Student: A tryptophan sits amid the target's binding site, with a phenylalanine, leucines and tyrosines nearby. The target is an RsbT co-antagonist protein RsbRD N-terminal domain-containing protein from an Acidobacteriota bacterium.

Its sequence is: MDMNTVIGVVERNAGKLAERWLERLHKEAGMEDYAREPAPFLLDHVRDAYQEIGTYLDQPRHQVIAEHFRATGMRRRERGLPLAEVIRAVQLARTVLWQYVIEQGIFDSTVNLYQALNLYRQIVTFFDQAVLYAVEGYFETASGEP

The starting 72-residue minibinder is: GKIDVSGFPAEDLAIFLRAALPFVERKARERGDEELVRQAERVREDLEEVESGDYQLREIGRAFERIVEALQ

Folding the sequences together gives this model.
Amino acid sequence: MDMNTVIGVVERNAGKLAERWLERLHKEAGMEDYAREPAPFLLDHVRDAYQEIGTYLDQPRHQVIAEHFRATGMRRRERGLPLAEVIRAVQLARTVLWQYVIEQGIFDSTVNLYQALNLYRQIVTFFDQAVLYAVEGYFETASGEP
Amino acid sequence: GKIDVSGFPAEDLAIFLRAALPFVERKARERGDEELVRQAERVREDLEEVESGDYQLREIGRAFERIVEALQ
Repeated sequence: MDMNTVIGVVERNAGKLAERWLERLHKEAGMEDYAREPAPFLLDHVRDAYQEIGTYLDQPRHQVIAEHFRATGMRRRERGLPLAEVIRAVQLARTVLWQYVIEQGIFDSTVNLYQALNLYRQIVTFFDQAVLYAVEGYFETASGEP
Repeated sequence: GKIDVSGFPAEDLAIFLRAALPFVERKARERGDEELVRQAERVREDLEEVESGDYQLREIGRAFERIVEALQ
């Protein structure tokens, strides 16, 4: 299976991945504050990310992506959610995506094995960047310098 | 090219290894390389026994890398 096809499957099934993420979040130790938030509040941002995942993996530093995750971080702070839970929620989204990609039966040639590892590097790069943007938004920077 | 799984978080590495290993075993068998088949079987057995220990998974990952390189 070629990697563009796998990404297309992810994007068409973003709602399913978002529901899996919510299930993982409710089972994850140390996520109690996050897990009490209303499901629509939790799902809307992660669903959007999965729906656009091909664009995000190709351009992880894109300005629209940066603004999205900074806003997410700020909103989670406004809800009083601990930063550790915000970061863990992003890490869970990465693992849910990776599990789903793997489940699509992508290992049918040696070439596909290397392509899957390259895709995983893109996944890690994007989610590492998403964590940094969320942390930036969470700590709204007050600057006294012009 | 060369594969490198050394930077995987443990959970993601386990997910990858469990899914990729049957393919690697199959390729070793198709090639008729009995030594690689034995290596792949050992990796599978080790992976079945590993608990969530980062250290053990890193060693298993390196063995997996060597098998894939030998299949090139």

How do they meet?

Tutor: Nothing here is measured in a lab; structures and effects alike are computed predictions. The binder's first helix covers that tryptophan, target W98, and reaches target F107. Its opening loop runs along target Y114, L117 and Y120.

Student: Estimate whether the binder substitutions I15A/A20L/V68A improve, impair or maintain binding.

Tutor: They likely impair it greatly. In the parent sequence, meaning the best design so far, binder I15 rests against target W98, Q99 and I102, binder A20 against target F107, and binder V68 against target L113. The variant has no reliable predicted placement. Lost hydrophobic contact or crowding could each be responsible.

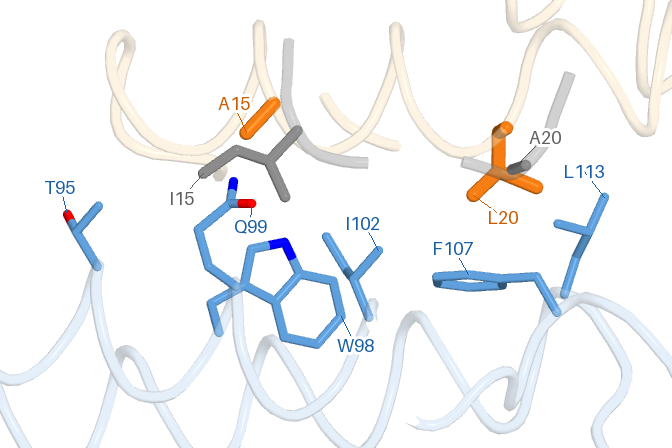
Binder I15A and A20L near target W98, I102 and F107, with old side chains gray, new ones orange and target residues blue. Here and below, any dashes link polar atoms that lie close in one sampled model; only those that persist from model to model count as bonds in the text.

Student: Does the F8H variant bind less well than the parent sequence?

Tutor: Yes, far less well, by prediction. Binder F8 lies against target W98, L117 and Y120, and with histidine the complex becomes uncertain. A smaller, more polar ring probably suits that greasy patch poorly.

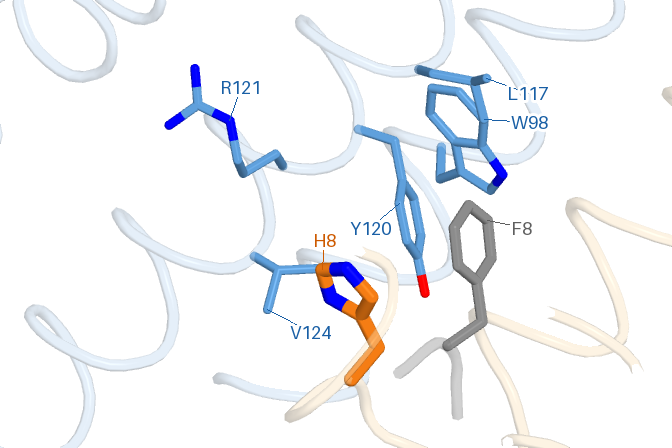
Binder F8H beside target W98, L117 and Y120.

Student: Gain, loss or no change from F8Y/P9W/E11K?

Tutor: A large predicted loss, with no dependable structure to inspect. Binder E11 originally forms a salt bridge with target R24, which lysine would be expected to repel. But the binder also gains a hydroxyl at position 8 and bulk at position 9, so the cause stays open.

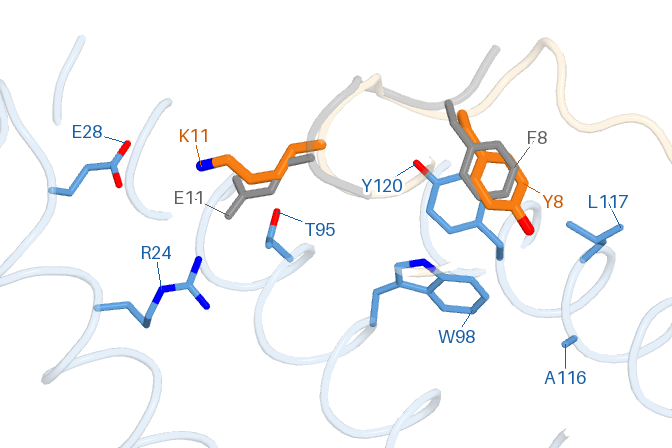
Binder F8Y and E11K with target R24, T95, W98 and Y120.

Student: Can P9Y be regarded as beneficial for engaging the target?

Tutor: Yes, the predicted benefit is large. Proline at this binder loop position touches only target Y120. Tyrosine reaches target R94, V124 and D128, hydrogen bonds to that aspartate, and adds a backbone hydrogen bond with target Y120. A ring tipped with a hydroxyl seems well matched to this partly charged surface. P9Y joins the parent sequence.

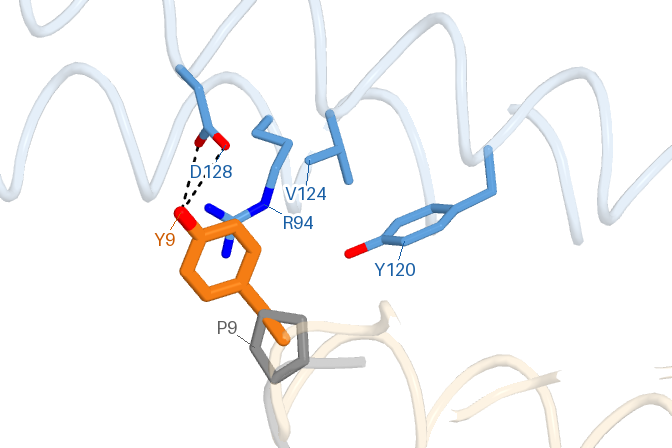
Binder P9Y among target R94, Y120, V124 and D128.

Student: Would you expect G1M/Y9W/F16I to improve, impair or maintain binding?

Tutor: It likely impairs it severely. Tryptophan at binder position 9 loses target V124 and the bond to target D128. Binder I16 trades target L117 for I102, while binder M1 settles against target Y114. Either loss might matter.

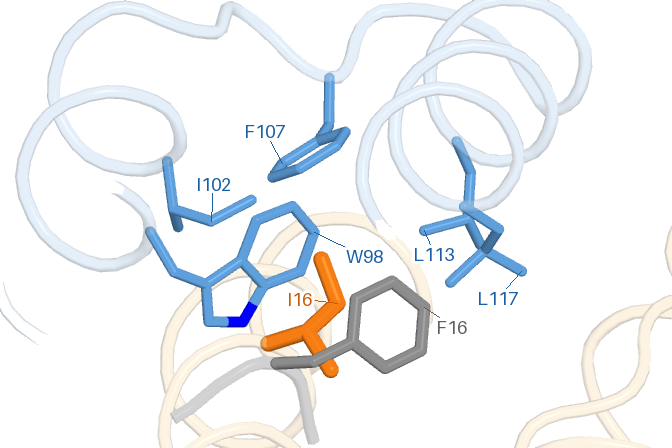
Binder F16I with target W98, I102, F107, L113 and L117.

Student: Does I3L/F8M/D12E bind less well than the parent sequence?

Tutor: No, it is predicted to bind better. Binder L3 adds target L113 and a backbone hydrogen bond with target Y114. Binder M8 keeps the phenylalanine's partners, suggesting that a nonpolar chain can replace the ring. Binder E12 preserves the salt bridge to target R94 and hydrogen bonds to target T95, W98 and Y120, with added packing against R94 and T95. All three substitutions carry forward, their shares unknown.

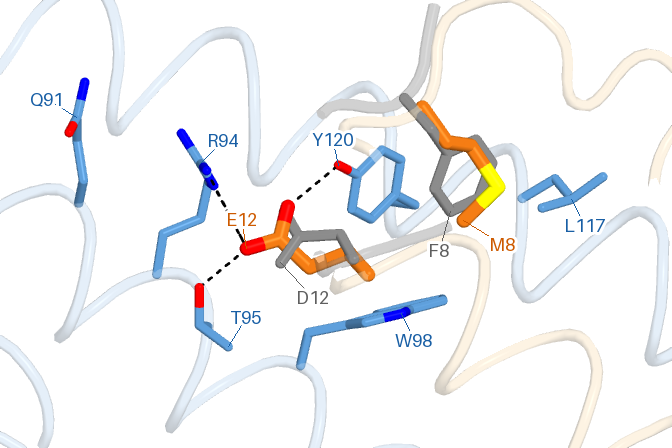
Binder D12E and F8M near target R94, T95, W98 and Y120.

Student: Gain, loss or no change from G1S/A20G/Q56A?

Tutor: A predicted loss. Binder S1 keeps the backbone bond with target Y114, and binder position 56 has no lasting target contact either way. Binder G20 only grazes target F107, where alanine sits snugly. The missing methyl is a possible cause, though it is not isolated.

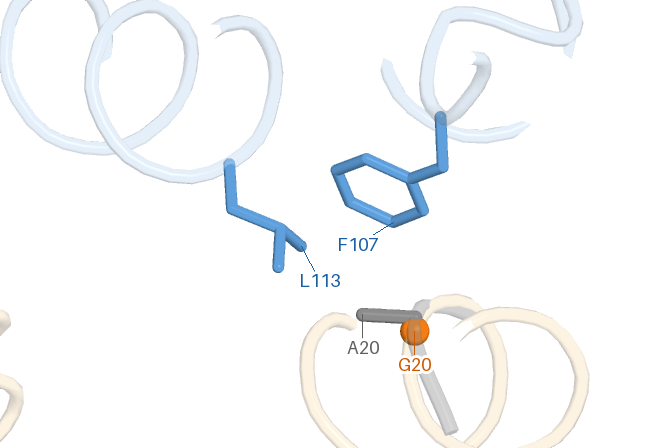
Binder A20G beside target F107 and L113.

Student: Can G1S/V24L/G53D be considered beneficial?

Tutor: No, it is computed to be inconsequential, so the parent sequence stays. Binder position 1 still bonds to target Y114 through the backbone, which needs no particular side chain. Binder L24, like valine, just brushes target L113, and binder position 53 stays off the interface.

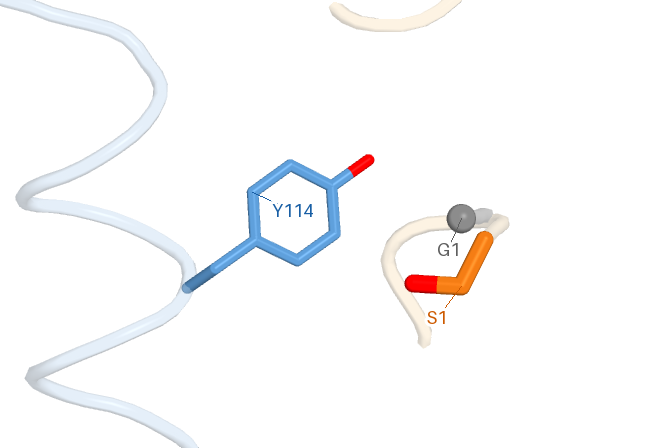
Binder G1S next to target Y114.

Student: Estimate whether V24M improves, impairs or maintains binding.

Tutor: It likely impairs it. Methionine makes fuller contact with target L113, but binder F23 and V68 both lose their hold on that leucine. The longer side chain may displace useful neighbors, so an added contact need not be a gain.

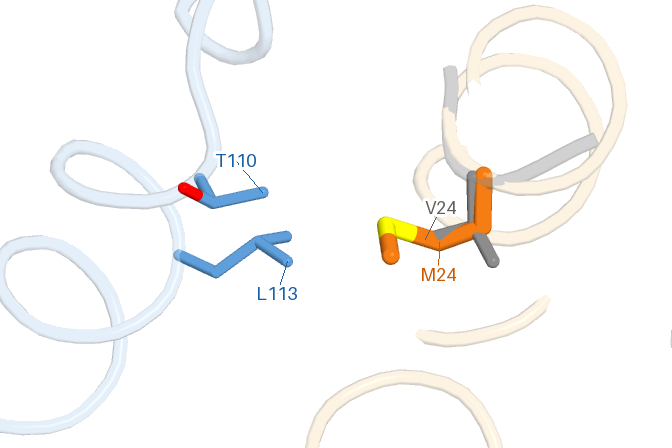
Binder V24M near target T110 and L113.

Student: Does the K2P variant bind less well than the parent sequence?

Tutor: No, about as well in the prediction, and it is not kept. Lysine and proline both merely skim target Y114, so there seems little to lose.

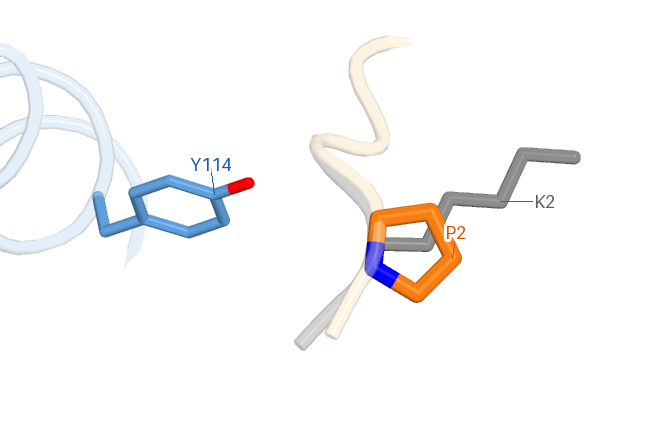
Binder K2P beside target Y114.

Student: Gain, loss or no change from Q56A alone?

Tutor: No predicted change, and the parent sequence stands. Neither residue at this spot in the binder's third helix engages the target steadily, although binder L3 loses its backbone bond with target Y114. Q56A alone therefore seems unlikely to explain the G1S/A20G/Q56A result.

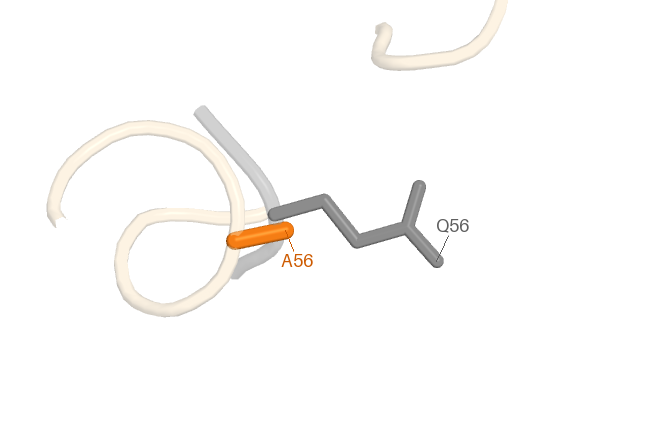
Binder Q56A, with no target residue near enough to draw.

Student: Can V5F/K27L/Q72E be regarded as beneficial?

Tutor: Yes, it is predicted to help, and all three substitutions enter the parent sequence. Binder F5 meets target L117 as valine does, binder L27 comes just within reach of target T110, and binder E72 retains glutamine's hydrogen bond and packing with target Y114. Binder A19 shifts from target F107 to I102. These modest differences do not clearly explain the gain.

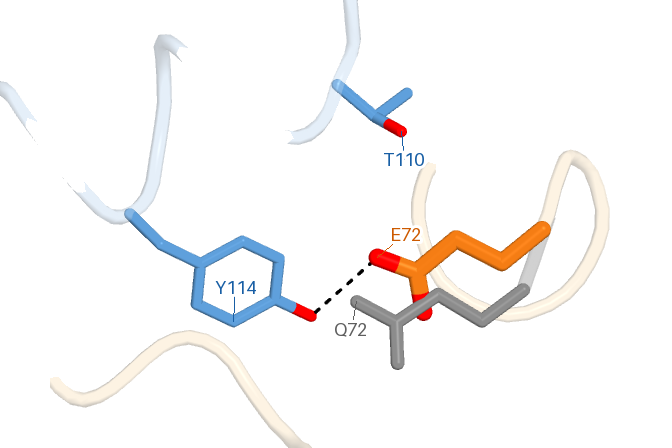
Binder Q72E with target T110 and Y114.

Student: Should K2P/A20G/E41R improve, impair or maintain binding?

Tutor: It likely maintains it, and is not adopted. Binder P2 stays marginal and binder R41 remote. Binder G20 again loosens contact with target F107, but now binder A19 picks up that ring, while binder F23 and F64 reach target L113. Such repacking may explain why glycine is tolerated here.

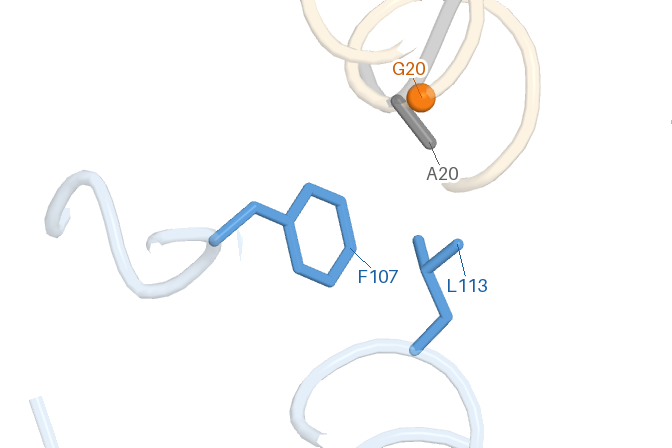
Binder A20G near target F107 and L113.

Student: Does the A20F variant bind less well than the parent sequence?

Tutor: Yes, much less well, as modelled. Phenylalanine extends beyond target F107 to N112, L113 and A116. Yet the binder's opening loop suffers: its D4 and Y9 lose backbone bonds with target R121 and Y120, and its M8 leaves target L117. The bulky ring plausibly levers the binder out of position.

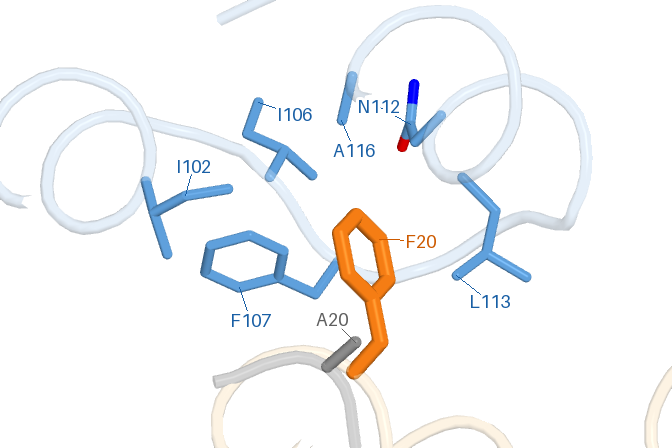
Binder A20F among target F107, N112, L113 and A116.

Student: Gain, loss or no change from F5M/I15L/F16Y?

Tutor: No appreciable change is predicted, so the parent sequence remains. Binder M5 still touches target L117, while binder L15 loses target I102. Binder Y16 keeps target W98, F107 and L117 and hydrogen bonds to the backbone of target L113. These substitutions seem to preserve enough nonpolar contact.

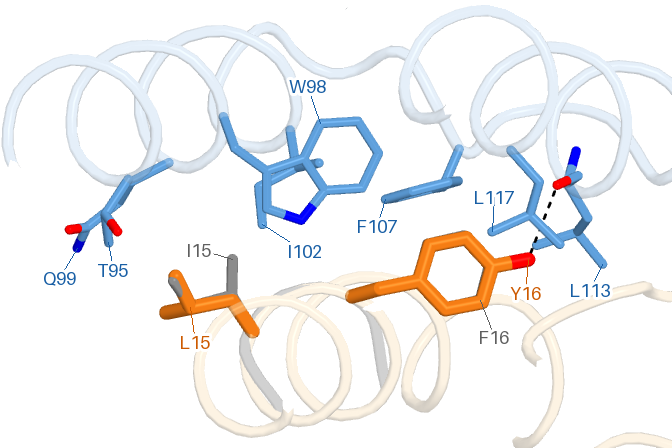
Binder F16Y and I15L with target W98, I102, F107 and L113.

Student: Can L3W/A20V/F23L be called beneficial?

Tutor: No, it is predicted to be strongly detrimental. Binder W3 keeps leucine's partners, binder V20 adds target L113, and binder L23 exchanges target T110 for L113. Meanwhile, backbone bonds with target Y114 and R121 disappear, and binder F16 parts from target F107. Extra bulk may disturb the fit, but no single substitution can be blamed.

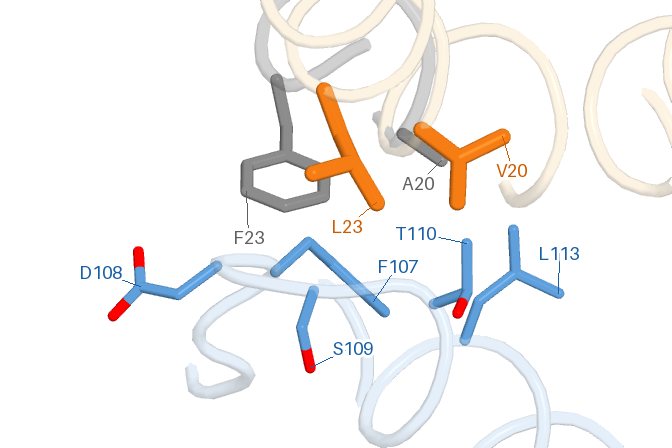
Binder F23L and A20V beside target F107, D108, S109, T110 and L113.

Student: Estimate whether K2T/L3Q/A19L improves, impairs or maintains binding.

Tutor: It likely impairs it sharply. Binder T2 gives up a faint touch on target Y114, and binder Q3 loses target L113. Binder L19 reaches target I102 and E103, while binder I15 loses target I102. Polarity against a hydrophobic patch and competition between neighbors are both plausible causes.

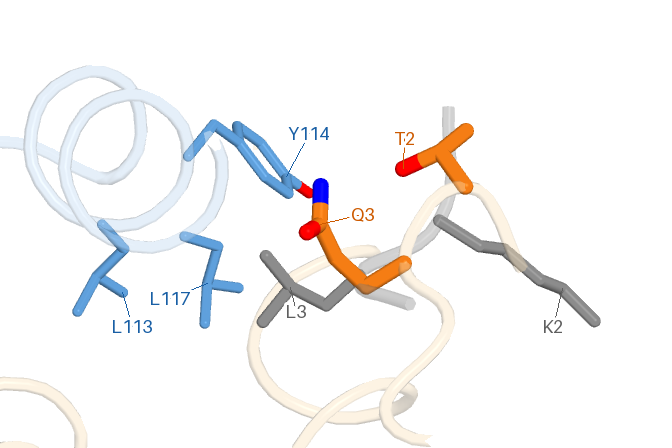
Binder L3Q and K2T near target L113, Y114 and L117.

Student: Which design is best overall?

Tutor: The one carrying I3L/V5F/F8M/P9Y/D12E/K27L/Q72E, which has a confidently modelled interface and is predicted to bind far better than the start.

Its sequence is: GKLDFSGMYAEELAIFLRAALPFVERLARERGDEELVRQAERVREDLEEVESGDYQLREIGRAFERIVEALE

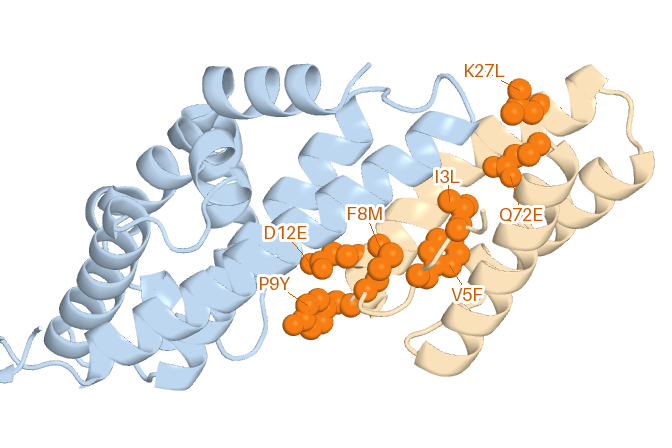
The whole final complex, with the target pale blue, the binder pale orange and side chains that differ from the start as orange spheres.

Student: So what does this target want from a binder?

Tutor: The predictions favor a hydrophobic face over target W98, I102, F107, L113 and L117. On the binder, that means nonpolar side chains at 3, 5, 8 and 15, aromatic rings at 16 and 23, and small residues at 19 and 20, though much of this rests on combined substitutions.

Around that face they favor polar anchors. Binder Y9, reaching target D128, is the clearest single gain. Acidic binder residues at 11 and 12 pair with target R24 and R94, and the binder's opening loop makes backbone bonds with target Y114 and R121.

They disfavor histidine at binder position 8, a large ring at 20 and methionine at 24, and more generally warn against bulk that wins a local contact at the expense of those already there.